# Reading a minibinder's interface with a peptidase-domain protein

A phenylalanine on one of the target's strands lies against the binder's second helix, and around this ring sit several of the helix's side chains. Nearby, a binder strand pairs backbone to backbone with a target strand. The target is a peptidase S24/S26A/S26B/S26C domain-containing protein from an Oscillospiraceae bacterium, and the minibinder has 64 residues. All structures and binding effects here are computed, not measured.

Target sequence: MLNPISIEEAVQKGHFIINPHGLSMWPMIREGKDSVLIEPVDGRLQKYDIPLYKDRYDRYVIHRIIEVTDTGYVICGDGVFEKEYDITDKNILGVMTGFFRKEKFISCKSKGYMLYAKIWVGLIFMRKPMIVFVRKCRRLKVIMGEYVQRIKKGKGHLNK

Starting binder: MKDFFFYRIGDLIFAFLPDNLSEEELEKAAERYYERLREVAGMSEEDAEREIKRFRSAFKILRQ

In silico complex, binder last:
Amino acid sequence: MLNPISIEEAVQKGHFIINPHGLSMWPMIREGKDSVLIEPVDGRLQKYDIPLYKDRYDRYVIHRIIEVTDTGYVICGDGVFEKEYDITDKNILGVMTGFFRKEKFISCKSKGYMLYAKIWVGLIFMRKPMIVFVRKCRRLKVIMGEYVQRIKKGKGHLNK
Amino acid sequence: MKDFFFYRIGDLIFAFLPDNLSEEELEKAAERYYERLREVAGMSEEDAEREIKRFRSAFKILRQ
């Protein structure tokens, strides 16, 4: 099941739709429900841009630039509080130009999107307590879901 | 290179969209993408249909 070209080569020649899993770009991107459009990069990226890049562990990541430095970028996903400092232009494969939510495409050039991005990054000092709280809420939902499933399996087993 | 490519790496599902597809080629690519979403990625019919609509919309957006 091999693809004839690498992702790195493909991004230079065109564009991608990506369906991300995980919560690192929540609340903008909902896991498994939203898709993003990635296009080739021409030149340096700016604050608030969302590159597709390889991190220092060779993982493909989609996170937001929160600061542009002389040597590269400081990056932090919208749904996390951990910052990445080691990302340069060499690591960048493409950039998000918009995303699909429900039946609608939202451009990263839109004023509403840019207002969201500025506010969300501007409130980064509150990011850790916000994310810790959200993670606790998600864990509780998982625990309750597993409890309900165990009850259903128990009833199914007794009916056999 | 006028072919569609599907990549699944870690938490990401990638669909490469080649440039300069005809309408016929786009429809064939969409059918192949749907099949890969259902069979390889295990998406529900509803989720896969939604991704195909997004796939087609992306070409319209990019041609503008």

Each variant is built on the current lead and compared with it, beginning with the starting binder. Substitutions are always in the binder.

## 1. Position 5

What does threonine in place of Phe5 do to predicted binding strength? It decreases sharply. Phe5, on the binder's first strand, rests against the target's Asn3, Pro4 and Ile5. A small, polar threonine plausibly cannot cover that stretch, but the variant cannot be placed reliably on the target, so its contacts are unknown. The starting binder remains the current lead.

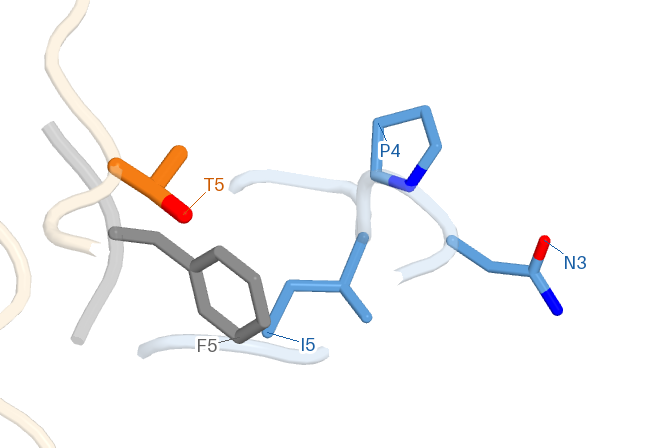
Threonine in place of Phe5 near the target's Asn3, Pro4 and Ile5, with the old side chain gray, the new one orange and target residues blue. Each close-up shows one of several predicted models, with close polar atoms joined by dashes; the text follows the consensus of the predictions, so the two can differ.

## 2. Position 13

Is the binder predicted to be weaker or stronger with arginine in place of Ile13? Weaker. Either residue, on the second strand, makes a backbone hydrogen bond with the target's Asn19. Elsewhere, binder Leu17 gains the target's Phe16, while binder Phe5 and Tyr7 lose packing on target Ile5 and Ile7, respectively. Isoleucine's branched side chain suits strands and may support the binder's fold better. The substitution is dropped.

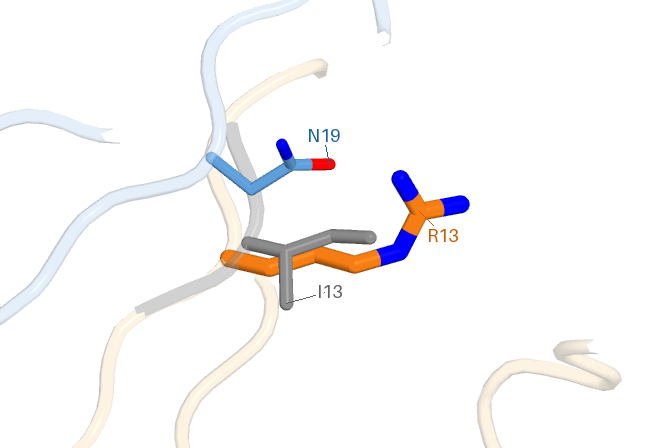
Arginine in place of Ile13, beside the target's Asn19.

## 3. Position 58

Is valine in place of Ala58 a predicted gain, a loss or neutral for binding? A loss. On the second helix, alanine touches the target's Phe100, and valine reaches its Leu37 as well. However, binder Ser57 leaves Phe100, and binder Leu62 leaves the target's Leu37 and Glu39. Valine is bulkier and less suited to a helix, so it may displace its neighbors. Alanine stays.

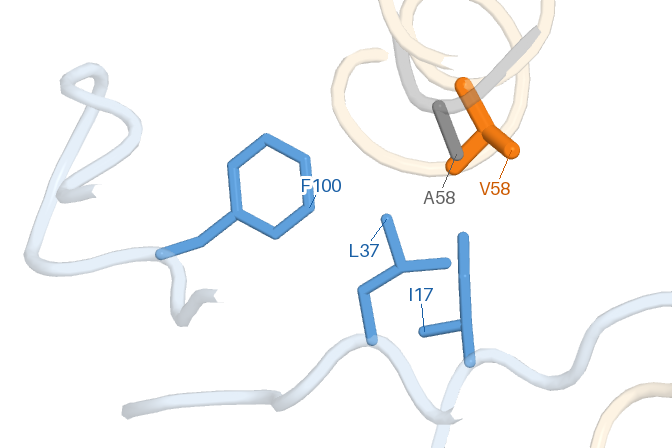
Valine in place of Ala58, with the target's Ile17, Leu37 and Phe100.

## 4. Position 57

How does methionine in place of Ser57 affect binding strength? It is predicted to increase. From the second helix, serine reaches only the target's Phe100, whereas methionine also lies against Glu103 and Lys104. Its long, flexible chain probably covers both the ring and the nonpolar stems of those charged residues. Although binder Leu62 loses the target's Leu37 and Glu39, this variant becomes the current lead.

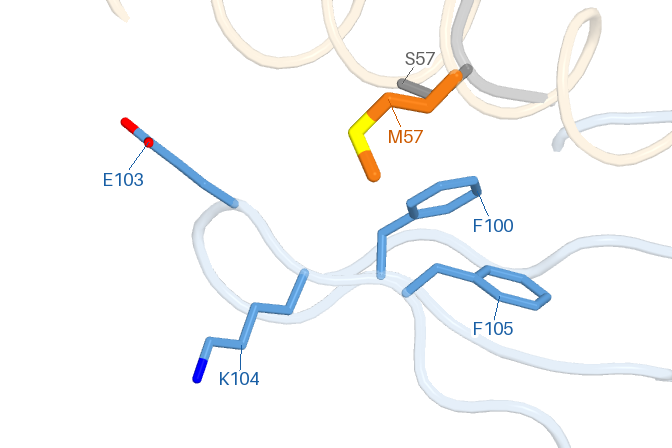
Methionine in place of Ser57, with the target's Phe100, Glu103, Lys104 and Phe105.

## 5. Positions 5 and 54

Weaker or stronger, with isoleucine in place of Phe5 and alanine in place of Arg54? Weaker, by prediction. Position 5 loses its steady contact with the target's Ile5. On the second helix, Arg54 hydrogen-bonds to the target's Ser35 and the backbones of Lys33 and Lys102, while alanine keeps only the packing against Phe100. Either loss could be responsible, and neither substitution is kept.

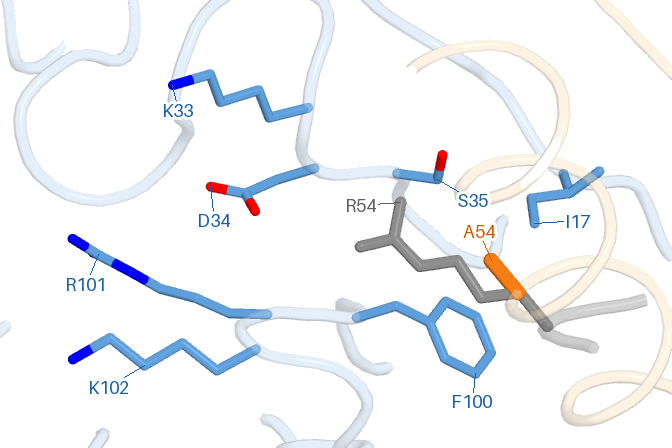
Alanine in place of Arg54, with target residues including Lys33, Ser35, Phe100 and Lys102.

## 6. Positions 12 and 54

Do tyrosine in place of Leu12 and isoleucine in place of Arg54 amount to a gain, a loss or no change? A predicted loss. Leu12, on the second strand, sits against the target's Ile18, Pro20 and Tyr60. Tyrosine trades Tyr60 for Val61 and Ile62, hydrogen-bonding to the latter's backbone. Isoleucine at 54 touches the target's Ile17, Ser35 and Phe100 but cannot replace arginine's hydrogen bonds. The new packing apparently fails to compensate, though the two effects cannot be separated. Both are dropped.

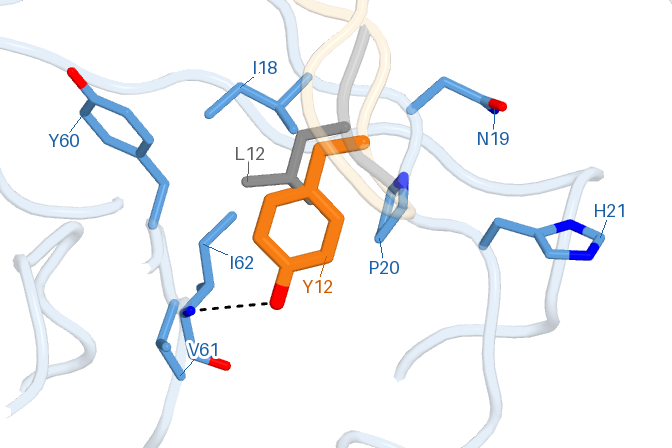
Tyrosine in place of Leu12, with target residues including Ile18, Pro20, Tyr60, Val61 and Ile62.

## 7. Position 13

With Met57 now present, what does arginine in place of Ile13 do to predicted binding strength? It decreases. Arginine keeps the backbone bond to the target's Asn19 and adds a hydrogen bond to His21, but binder Tyr7 and Leu17 both lose the target's Phe16. An exposed hydrogen bond competes with water and may be worth less than that packing. Isoleucine stays.

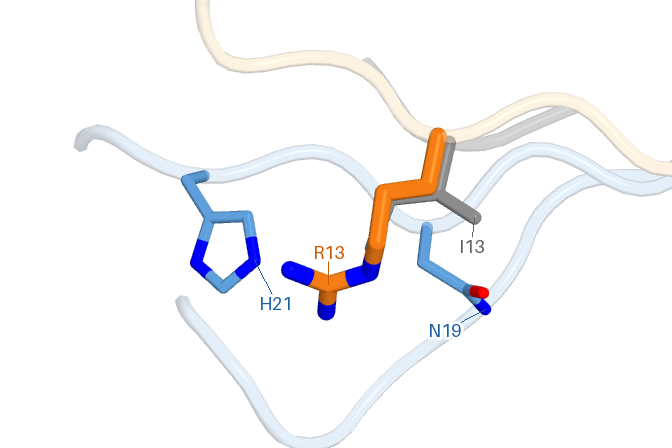
Arginine in place of Ile13, with the target's Asn19 and His21.

## 8. Positions 11 and 16

Is the binder weaker or stronger with serine in place of Asp11 and glutamine in place of Phe16? It is predicted to be weaker. In the loop between the strands, serine preserves aspartate's backbone bond and packing with the target's His21. The binder's Phe16, on the second strand, covers the target's Ala10, Lys13, Gly14 and Phe16, of which polar glutamine retains only the last. That shrinking cover is the likelier cause, though it is not tested alone. The current lead stands.

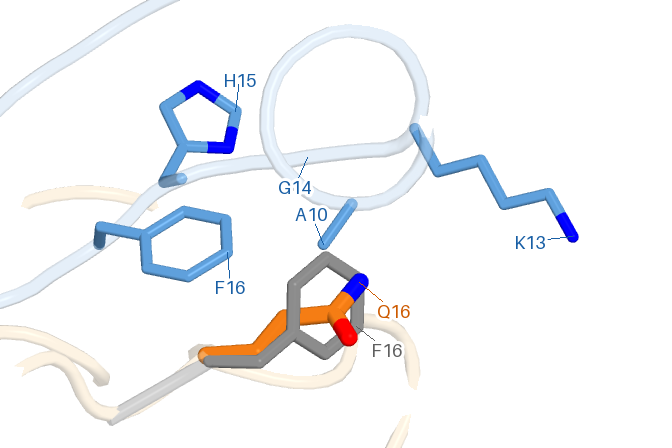
Glutamine in place of binder Phe16, with target residues including Ala10, Lys13, Gly14 and Phe16.

## 9. Positions 12 and 51

Gain, loss or neutral: glutamine in place of Leu12, with arginine in place of Glu51? A loss is predicted. Glutamine leaves the target's Ile18 and Tyr60, touching Pro20 and His21. On the second helix, Glu51 hydrogen-bonds to the target's Asn19 and Ser35, whereas arginine bonds to the backbone of Gly32. Binder residues 11 and 13 also lose their backbone bonds to the target, suggesting that the paired strands loosen. Neither substitution is kept.

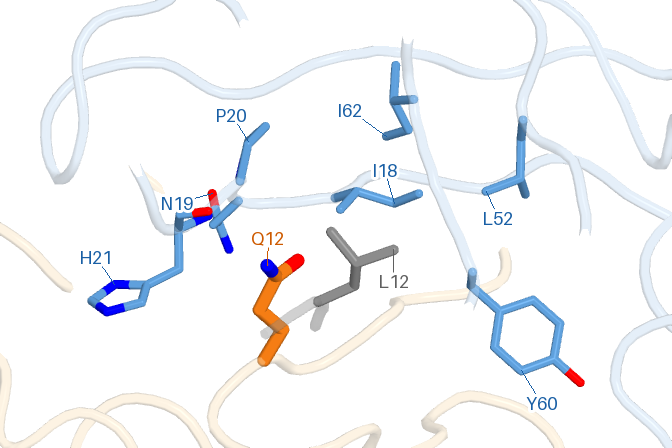
Glutamine in place of Leu12, with target residues including Ile18, Pro20, His21 and Tyr60.

## 10. Positions 5 and 16

What is the impact of valine in place of Phe5 and isoleucine in place of Phe16? Computed binding strength decreases. Valine has no stable hold on the target, where phenylalanine touches Ile5. Isoleucine at 16 keeps the target's Ala10 and Phe16 but misses Lys13 and Gly14. Both replacements are hydrophobic, which suggests that reach or ring shape matters at one or both positions. Both phenylalanines stay.

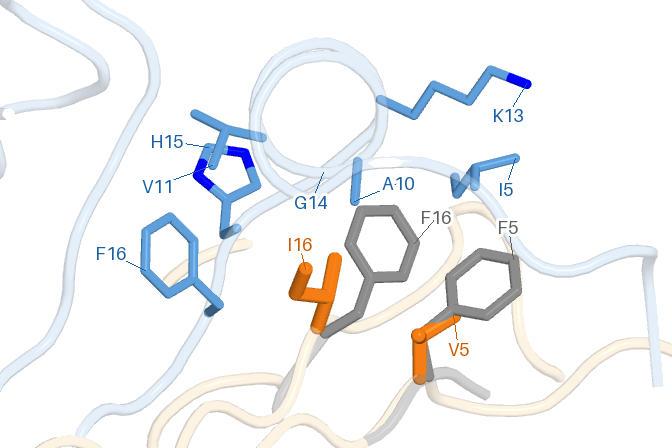
Isoleucine in place of binder Phe16 and valine in place of Phe5, with target residues including Ile5, Ala10, Lys13, Gly14 and Phe16.

## 11. Positions 11 and 55

Weaker or stronger, with glutamate in place of Asp11 and tyrosine in place of Phe55? Neither, as predicted binding is about the same. Glutamate still touches the target's His21 but loses aspartate's backbone bond to it. On the second helix, tyrosine meets the target's Ile17 just as phenylalanine does. Both substitutions conserve side-chain chemistry, which may explain the tolerance. The current lead is unchanged.

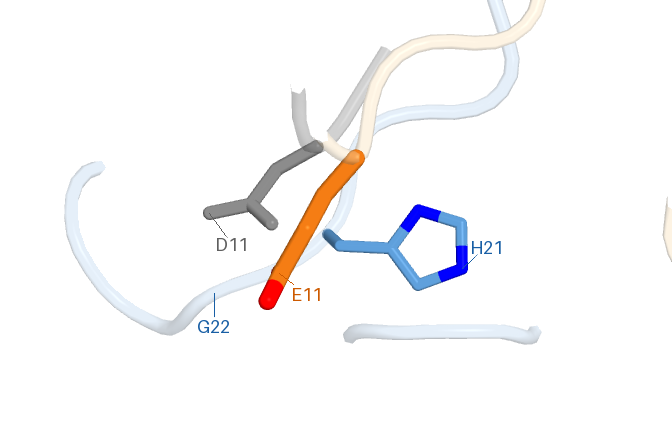
Glutamate in place of Asp11, with the target's His21 and Gly22.

## 12. Position 7

Does histidine in place of Tyr7 count as a gain, a loss or neutral? A loss in predicted binding. From the first strand, tyrosine hydrogen-bonds to the backbone of the target's Ile5 and lies against Ser6, Ile7 and Phe16. Histidine retains only Ile7. Its smaller, more polar ring seems unable to span this largely hydrophobic patch, and it is dropped.

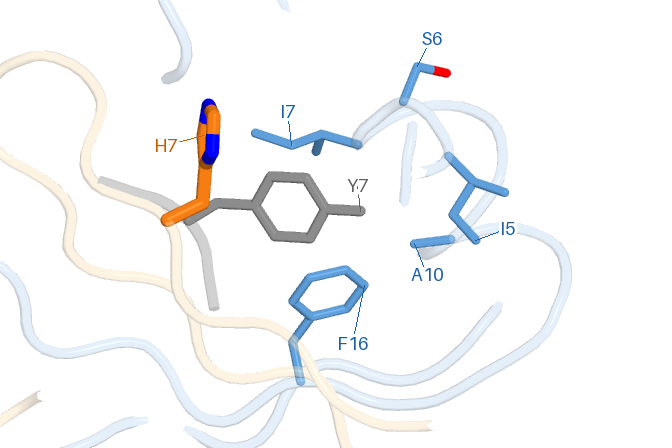
Histidine in place of Tyr7, with the target's Ile5, Ser6, Ile7, Ala10 and Phe16.

## 13. Positions 15 and 57

How do tyrosine in place of Ala15 and tryptophan in place of Met57 affect binding strength? It is predicted to fall steeply. Ala15, on the second strand, pairs its backbone with the target's Ile17, and Met57 lies along the target's Phe100, Glu103 and Lys104. The variant has no trustworthy bound arrangement. Either large ring might crowd the interface or the binder's core, and both are dropped.

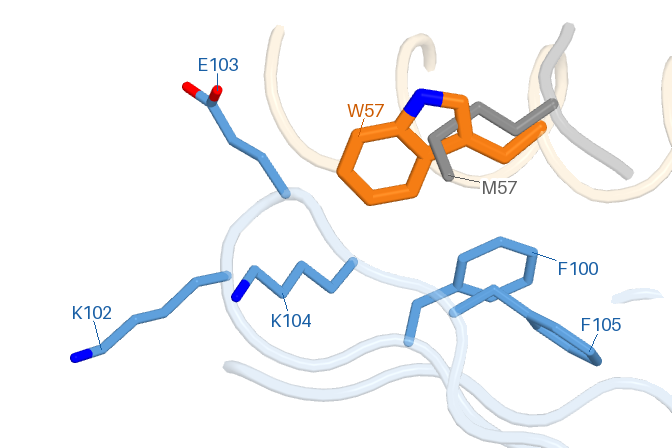
Tryptophan in place of Met57, laid onto the earlier design's pose, with target residues including Phe100, Glu103 and Lys104.

## 14. Positions 7 and 54

Is the binder weaker or stronger with tryptophan in place of Tyr7 and histidine in place of Arg54? Stronger, according to the prediction. Tryptophan gives up tyrosine's hydrogen bond but spreads over the target's Asn3, Ile5, Ser6, Ile7, Ala10 and Phe16. Histidine loses arginine's bond to the target's Lys33, yet keeps the bonds to Ser35 and the Lys102 backbone, along with the packing on Phe100. Broader cover with polar anchoring preserved is a plausible explanation, though neither substitution can be credited alone. Both enter the current lead.

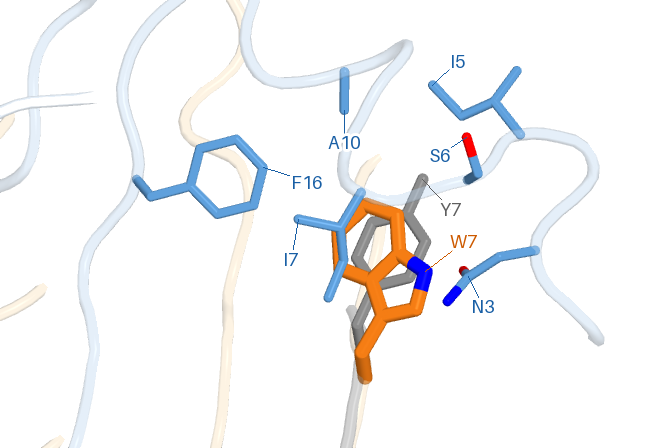
Tryptophan in place of Tyr7, with the target's Asn3, Ile5, Ser6, Ile7, Ala10 and Phe16.

## 15. Position 13

Alongside Trp7 and His54, is arginine in place of Ile13 a gain, a loss or neutral? A predicted loss. The backbone bond to the target's Asn19 persists. Elsewhere, hydrogen bonds shift: binder Glu51 loses the target's Ser35, while binder Tyr33 gains Asn19. Binder Arg50 also comes close to the like-charged target Lys33. Arginine fares worse in each background with different contact changes, so the cause may lie within the binder. Isoleucine stays.

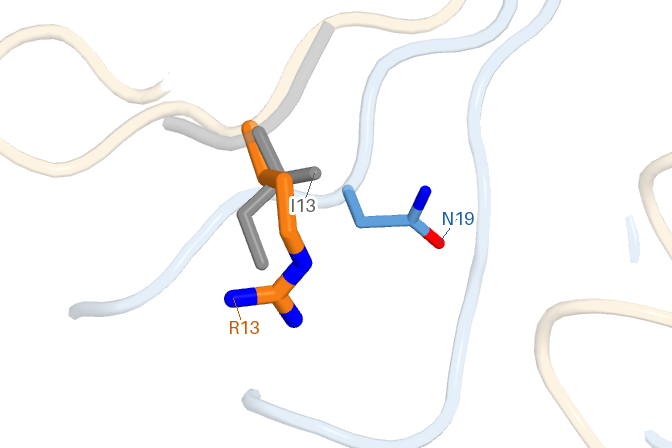
Arginine in place of Ile13, next to the target's Asn19.

## 16. Positions 11 and 14

What do asparagine in place of Asp11 and methionine in place of Phe14 do to binding strength? It is predicted to increase. Asparagine keeps aspartate's backbone bond and packing with the target's His21, without the charge. On the second strand, methionine retains phenylalanine's contacts with the target's Ile7, Phe16 and Ile18 but gives up Leu52 and Tyr60. The contacts do not explain the gain, and either substitution could supply it. Both are carried forward.

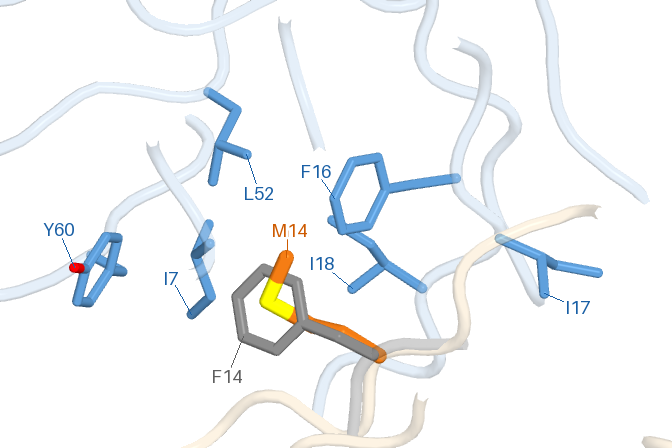
Methionine in place of Phe14, with target residues including Ile7, Phe16, Ile18, Leu52 and Tyr60.

## What does this target want from a binder?

The best design overall carries Trp7, Asn11, Met14, His54 and Met57. It is predicted to bind far better than the starting binder, with a confidently modelled interface.

Final binder: MKDFFFWRIGNLIMAFLPDNLSEEELEKAAERYYERLREVAGMSEEDAEREIKHFRMAFKILRQ

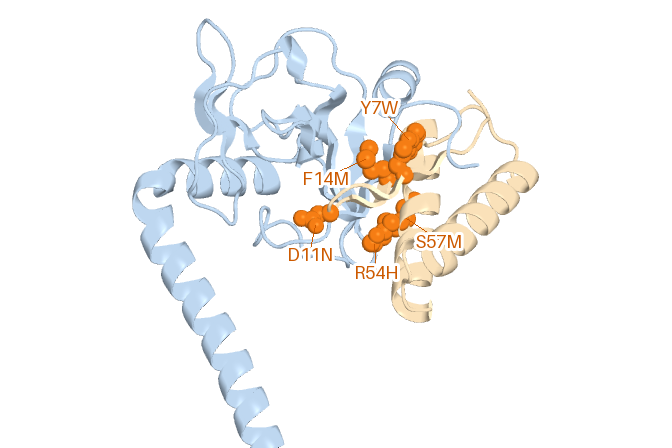
The final complex, with the target pale blue, the binder pale orange and side chains that differ from the start as orange spheres.

The predictions favor a binder strand whose residues 11, 13, 15 and 17 pair through the backbone with the target's His21, Asn19, Ile17 and His15. Around it, they favor hydrophobic cover of the target's Ile5, Ile7, Phe16 and Ile18: large aromatic rings at binder positions 5, 7 and 16, leucine at 12 and methionine at 14. Position 11 appears to accept several polar side chains.

On the second helix, they favor a long, flexible methionine at 57 and a small alanine at 58, both against the target's Phe100. Hydrogen-bonding side chains at binder positions 51 and 54 serve the target's Asn19, Ser35 and Lys102 backbone.

The clearest substitutions to avoid, each predicted to weaken binding on its own, are threonine at 5, histidine at 7, arginine at 13 and valine at 58. Paired substitutions also caution against glutamine or tyrosine at 12, losing the ring at 16, arginine at 51, nonpolar residues at 54, and bulky rings at 15 and 57 together.